The starting design was a 63-residue minibinder whose two main helices, joined by an acidic loop, lay against a helical surface of a tetracycline repressor-like C-terminal group 31 domain-containing protein from Burkholderiales. Structures and outcomes alike were inferred from computed predictions, and none was measured.

Target sequence: MERDRKTVIADAAIALLASGGSKGLTHRAVDAQAGLPAGSTSFYCRTRQELLTLALLRHAALDMADLQADAQRMSRLEWRADDFIDLLTERVADWLSPAKRTRLLARFELFMMASRDPELAAIVTQQRQHFLAATEVALSRAGVADPAGLAPMVLVTVDALLLDQISASGPMLSRAQQQAMFSMVLNKGGLR

Starting binder sequence: MKMSKRERAATYFAIFFILFFGFEALVDAYFSSDDGDSDDDLRRLMEENTRELQELLEEFRRQ

On the binder's first helix, Tyr12, Ile15, Phe16, Leu19, Phe20, Phe23 and Val27 covered a largely nonpolar target surface that included Met64, Ala71, His130 and Val137. Near the loop, binder Tyr30 and Phe31 lay against target Lys6 and Leu54, and binder Asp28 paired with target Arg3. The second helix ran from target Leu57 past Ile123 to Ser140, with a salt bridge from binder Arg61 to target Glu136. All substitutions were made in the binder.

## Step 1: Leu19

Leucine 19, which rested on target His130, Ala133 and Ala134, was changed to valine. The variant was predicted to outperform the starting design and became the best design so far. Val19 packed on His130 and formed a backbone hydrogen bond to it. Binder Phe23 reached target Gln127, although binder Asn49 lost its hydrogen bonds to the target. The shorter side chain may have let the helix settle more snugly.

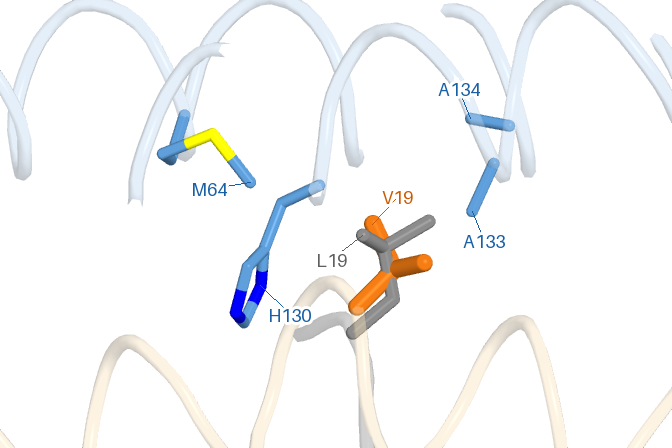
Leucine 19 (gray) to valine (orange), with target Met64, His130, Ala133 and Ala134 in blue. Here and below, any dashes link polar atoms that lie close in one sampled model; some don't hold up in repeat predictions, and the text doesn't count them.

## Step 2: Ser32

Serine 32, which only grazed target Glu2 and Arg3, was changed to aspartate. This left predicted binding about as it was, and the substitution was not kept. Asp32 formed a salt bridge with Arg3, but exposed ion pairs compete with water and may add little.

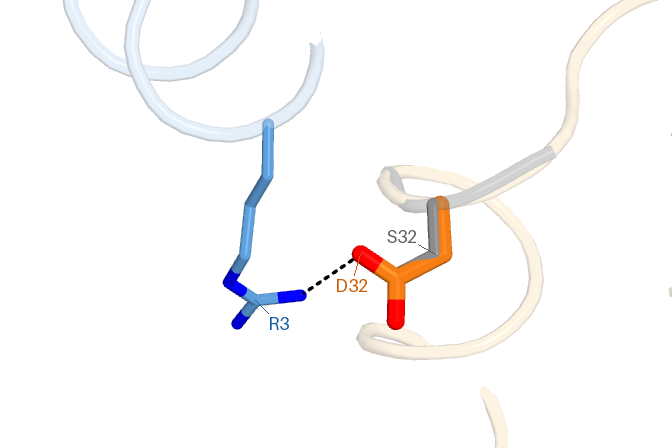
Serine 32 to aspartate, with target Arg3.

## Step 3: Asp34

Aspartate 34, a loop residue near the similarly charged target Glu2, was changed to asparagine. The variant was probably indistinguishable from the best design so far in predicted affinity and was set aside. Asn34 scarcely met Glu2, and removing the charge to no effect suggested that any repulsion had been mild.

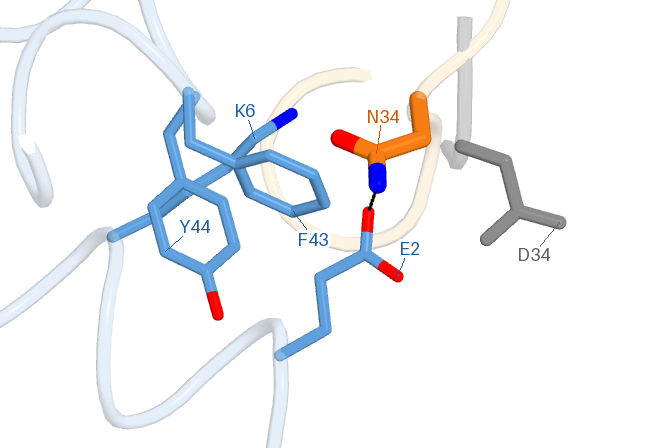
Aspartate 34 to asparagine, with target Glu2, Lys6, Phe43 and Tyr44.

## Step 4: Ser33

Serine 33, whose backbone hydrogen-bonded to target Lys6, was changed to glycine. In this variant the binder's modelled hold was essentially unchanged, and serine stayed. Gly33 kept the bond, as might be expected of an interaction that needs no side chain.

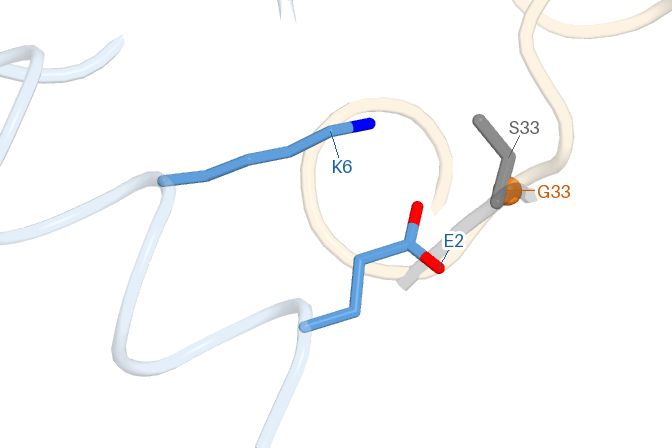
Serine 33 to glycine, with target Glu2 and Lys6.

## Step 5: Phe31

Phenylalanine 31, nestled among target Lys6, Thr7, Ala10, Leu54 and Arg58, was changed to leucine. With this substitution the complex was predicted to be less stable, so it was dropped. Leu31 left those partners and leaned on target Arg3. It apparently lacked the reach and flat face with which the ring had filled the site.

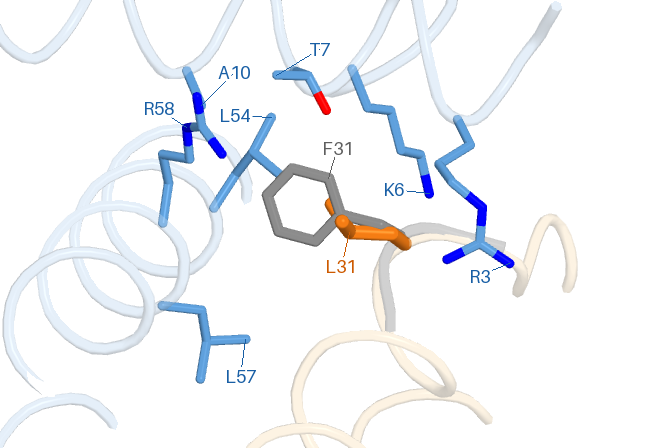
Phenylalanine 31 to leucine, with target Arg3, Lys6, Thr7, Ala10, Leu54 and Arg58.

## Step 6: Asp34

Aspartate 34, beside target Glu2, was changed to glutamine. Predicted affinity was lower than for the best design so far, which was retained. Gln34 packed on Glu2 and hydrogen-bonded to it, while binder Met46 lost a backbone hydrogen bond to target Gln126. These contacts did not clearly explain the decline.

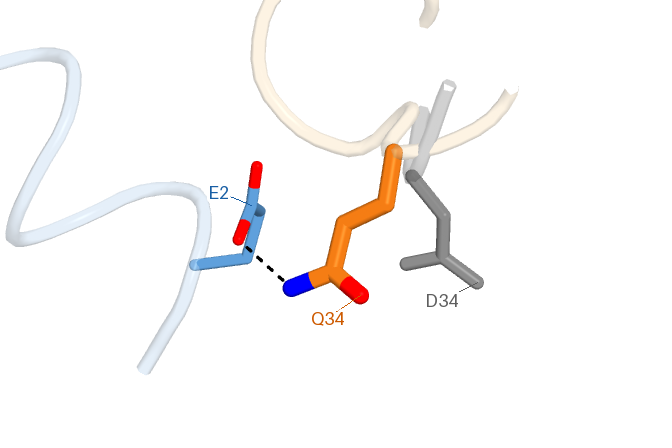
Aspartate 34 to glutamine, with target Glu2.

## Step 7: Asp34 and Met46

Aspartate 34, near target Glu2, was changed to histidine, and methionine 46, which lay on target Ala122, Ile123 and Gln126, to tyrosine. The best design so far remained much the better binder in the prediction. His34 packed on Glu2, while Tyr46 lost Ala122 and the backbone bond to Gln126. A rigid ring may have fitted less well than flexible methionine, but either substitution could have contributed.

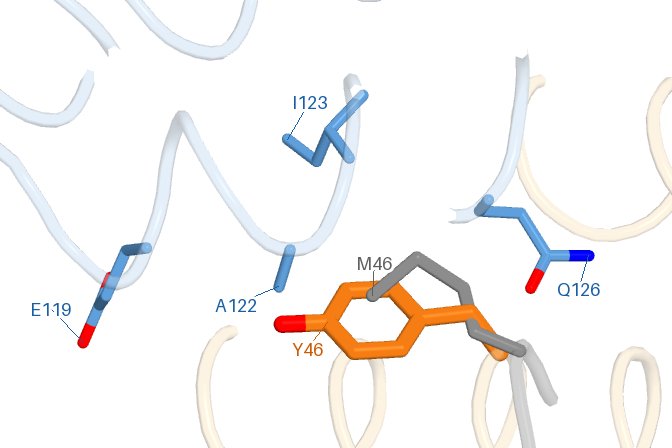
Methionine 46 to tyrosine, with target Glu119, Ala122, Ile123 and Gln126.

## Step 8: Phe23 and Ser33

Phenylalanine 23, which touched target Ala60, Met64, Gln126, Gln127 and His130, was changed to leucine, and serine 33, bonded to target Lys6, to threonine. The pair greatly weakened predicted binding and was discarded. The binder could not be placed reliably, so no contacts could be read. Loss of the central ring was a plausible cause, though a branched residue might also have disturbed the loop.

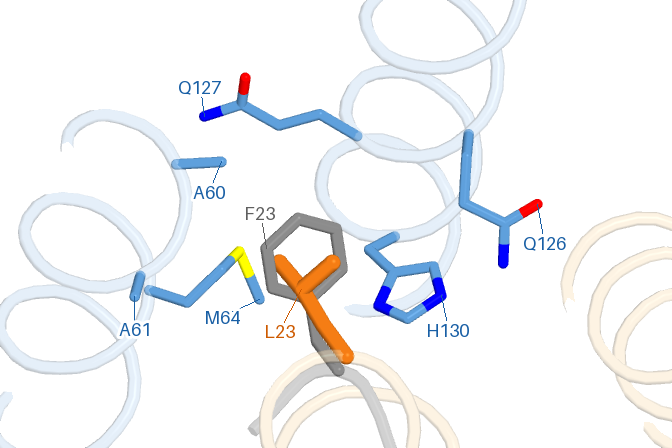
Phenylalanine 23 to leucine, with target Ala60, Met64, Gln126, Gln127 and His130.

## Step 9: Phe21

Phenylalanine 21, which just brushed target Gln68, was changed to glycine. Modelled binding was probably no tighter or looser, and the change was not adopted. Gly21 was equally peripheral, and a few contacts shifted elsewhere. The ring evidently contributed little to the interface.

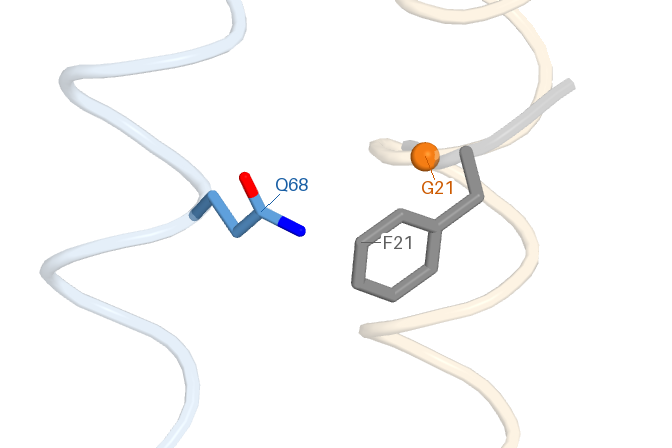
Phenylalanine 21 to glycine, with target Gln68.

## Step 10: Val27 and Leu53

Valine 27, on target Leu57 and Ala61, was changed to methionine, and leucine 53, on target His130 and Ala133, to glycine. The variant's predicted hold was far weaker, and neither change was kept. Met27 retained its partners, but Gly53 made no lasting contact and the binder shifted, breaking Val19's bond to target His130. Added bulk at one site, or lost packing and helix stability at the other, could have been responsible.

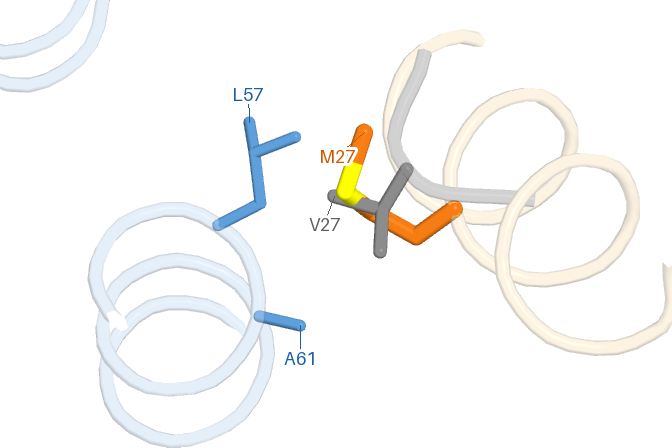
Valine 27 to methionine, with target Leu57 and Ala61.

## Step 11: Asp34

Aspartate 34, close to target Glu2, was changed to proline. The complex was expected to be about as stable as before, and aspartate stayed. Pro34 hardly touched Glu2, and the loop seemed to accept its restricted backbone.

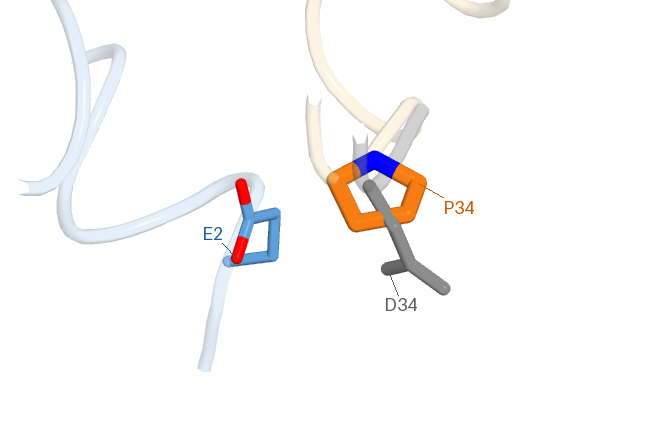
Aspartate 34 to proline, with target Glu2.

## Step 12: Arg6 and Asp34

Arginine 6, which had no consistent target contact, was changed to glutamate, and aspartate 34, near target Glu2, again to proline. Computed affinity was similar to that of the best design so far, which stood. Glu6 also stayed clear of the target. Since proline alone had been neutral, the charge reversal appeared unimportant too.

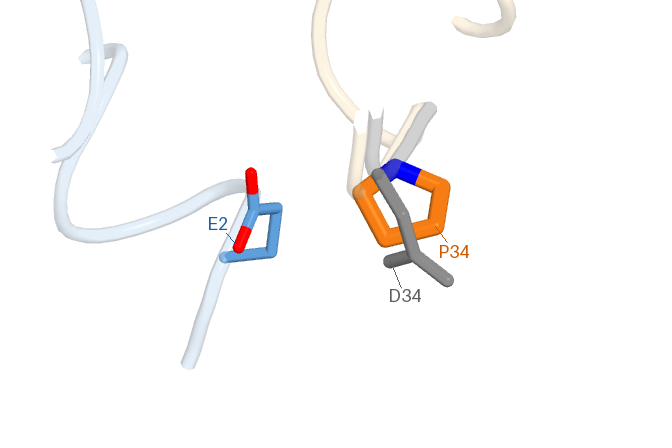
Aspartate 34 to proline, with target Glu2.

## Step 13: Phe20 and Ser32

Phenylalanine 20, which covered target Met64, Leu67, Gln68 and Ala71, was changed to asparagine, and serine 32, at the edge of target Glu2 and Arg3, to aspartate. The variant was predicted to fall far short of the best design so far and was dropped. Asn20 retained only Gln68, now with a hydrogen bond, and binder Tyr12 and Phe16 lost packing. Asp32 again paired with Arg3. Because it had been neutral alone, the likely cause was the small polar residue left facing a nonpolar patch.

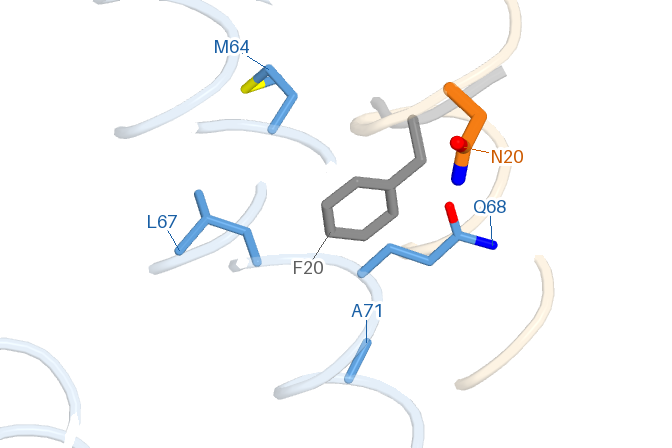
Phenylalanine 20 to asparagine, with target Met64, Leu67, Gln68 and Ala71.

## Step 14: Phe16 and Leu42

Phenylalanine 16, against target Ala71, Ala134 and Val137, was changed to tyrosine, and leucine 42, against target Leu57 and Ile123, to phenylalanine. Together they weakened predicted binding and were not retained. Tyr16 lost Ala134, while Phe42 kept the same partners. Both side chains grew, so crowding at either site was possible.

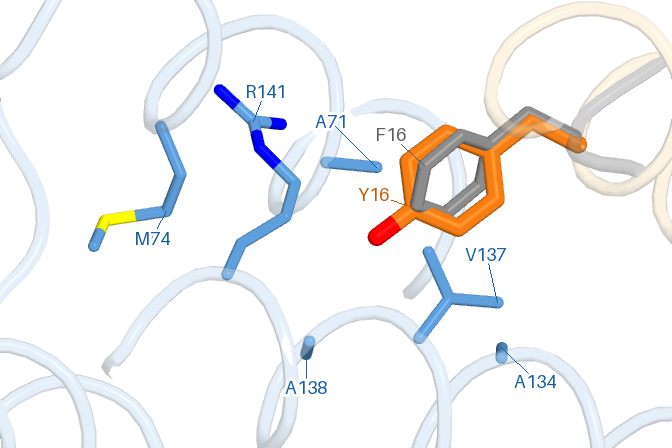
Phenylalanine 16 to tyrosine, with target Ala71, Met74, Ala134, Val137, Ala138 and Arg141.

## Step 15: Phe31 and Ser33

Phenylalanine 31, seated between target Lys6 and Leu54, was changed to lysine, and serine 33, bonded to target Lys6, to aspartate. Modelled binding was probably looser, and the pair was set aside. Lys31 formed a salt bridge with target Asp4 and hydrogen bonds to Lys6 and Thr7, but left Ala10, Leu54 and Arg58. Asp33 lost its contact. Polar bonds apparently could not replace the ring, consistent with step 5, although the loop change may have shared the cost.

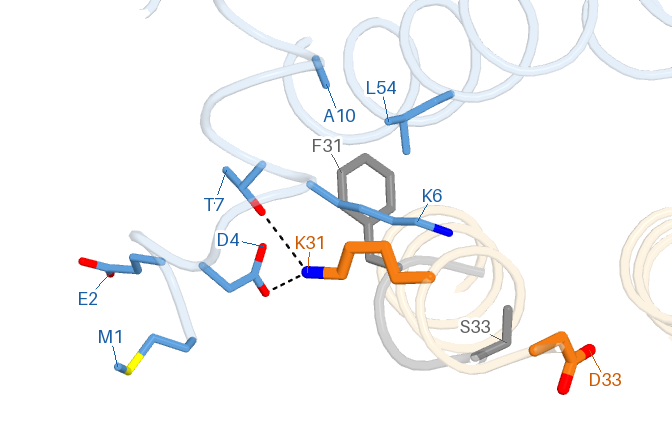
Phenylalanine 31 to lysine and serine 33 to aspartate, with target Glu2, Asp4, Lys6, Thr7, Ala10 and Leu54.

## Step 16: Phe16 and Ile18

Phenylalanine 16, on target Ala71, Ala134 and Val137, was changed to leucine, and isoleucine 18, which skimmed target His130, to valine. The predicted hold was stronger, and this variant became the best design so far. Leu16 only grazed Val137, Val18 remained marginal, and binder Val19 gained target Ala133. Less bulk may have eased the helix into place, but the contacts explained little and neither substitution was tested alone.

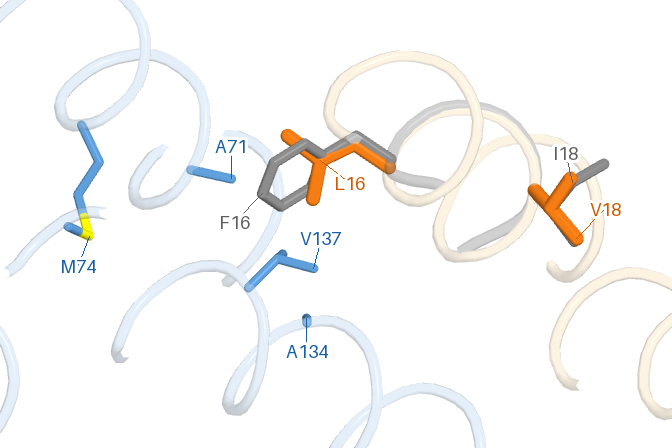
Phenylalanine 16 to leucine and isoleucine 18 to valine, with target Ala71, Met74, Ala134 and Val137.

## The resulting design

The best design overall carried Leu16, Val18 and Val19. It was predicted to bind far better than the starting design, through a confidently modelled interface.

Final binder sequence: MKMSKRERAATYFAILFVVFFGFEALVDAYFSSDDGDSDDDLRRLMEENTRELQELLEEFRRQ

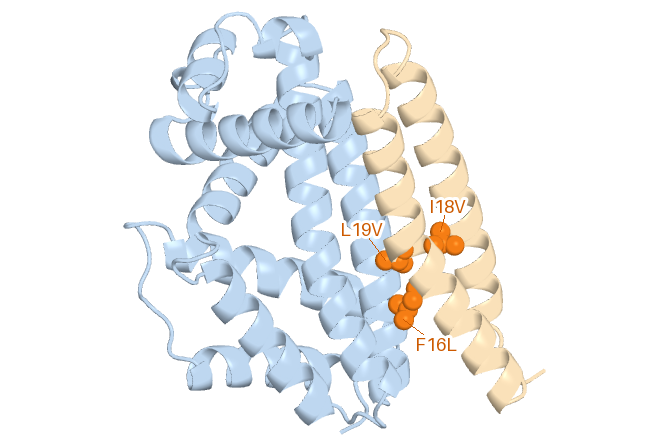
The final complex, with the target in pale blue, the binder in pale orange and the substituted side chains as orange spheres.

The predictions favored aromatic rings at binder position 31, between target Lys6 and Leu54, and at position 20, over target Met64 to Ala71. Less directly, they supported keeping binder Phe23, Val27, Leu42, Met46 and Leu53, which were altered only in pairs. Near target His130 to Val137 they preferred compact nonpolar residues: valine at binder position 19, and leucine at 16 together with valine at 18. Binder Tyr12, Tyr30, Phe60 and the salt bridges of Asp28 and Arg61 also belonged to the interface but went untested.

The predictions argued against trading the rings at 20 and 31 for polar contacts, and new salt bridges near the loop brought no evident gain. Binder positions 6, 21, 32 and 33 each tolerated a change, and position 34 accepted asparagine or proline but not glutamine. Overall, the modelled target favored well-fitted nonpolar packing over additional polar bonds.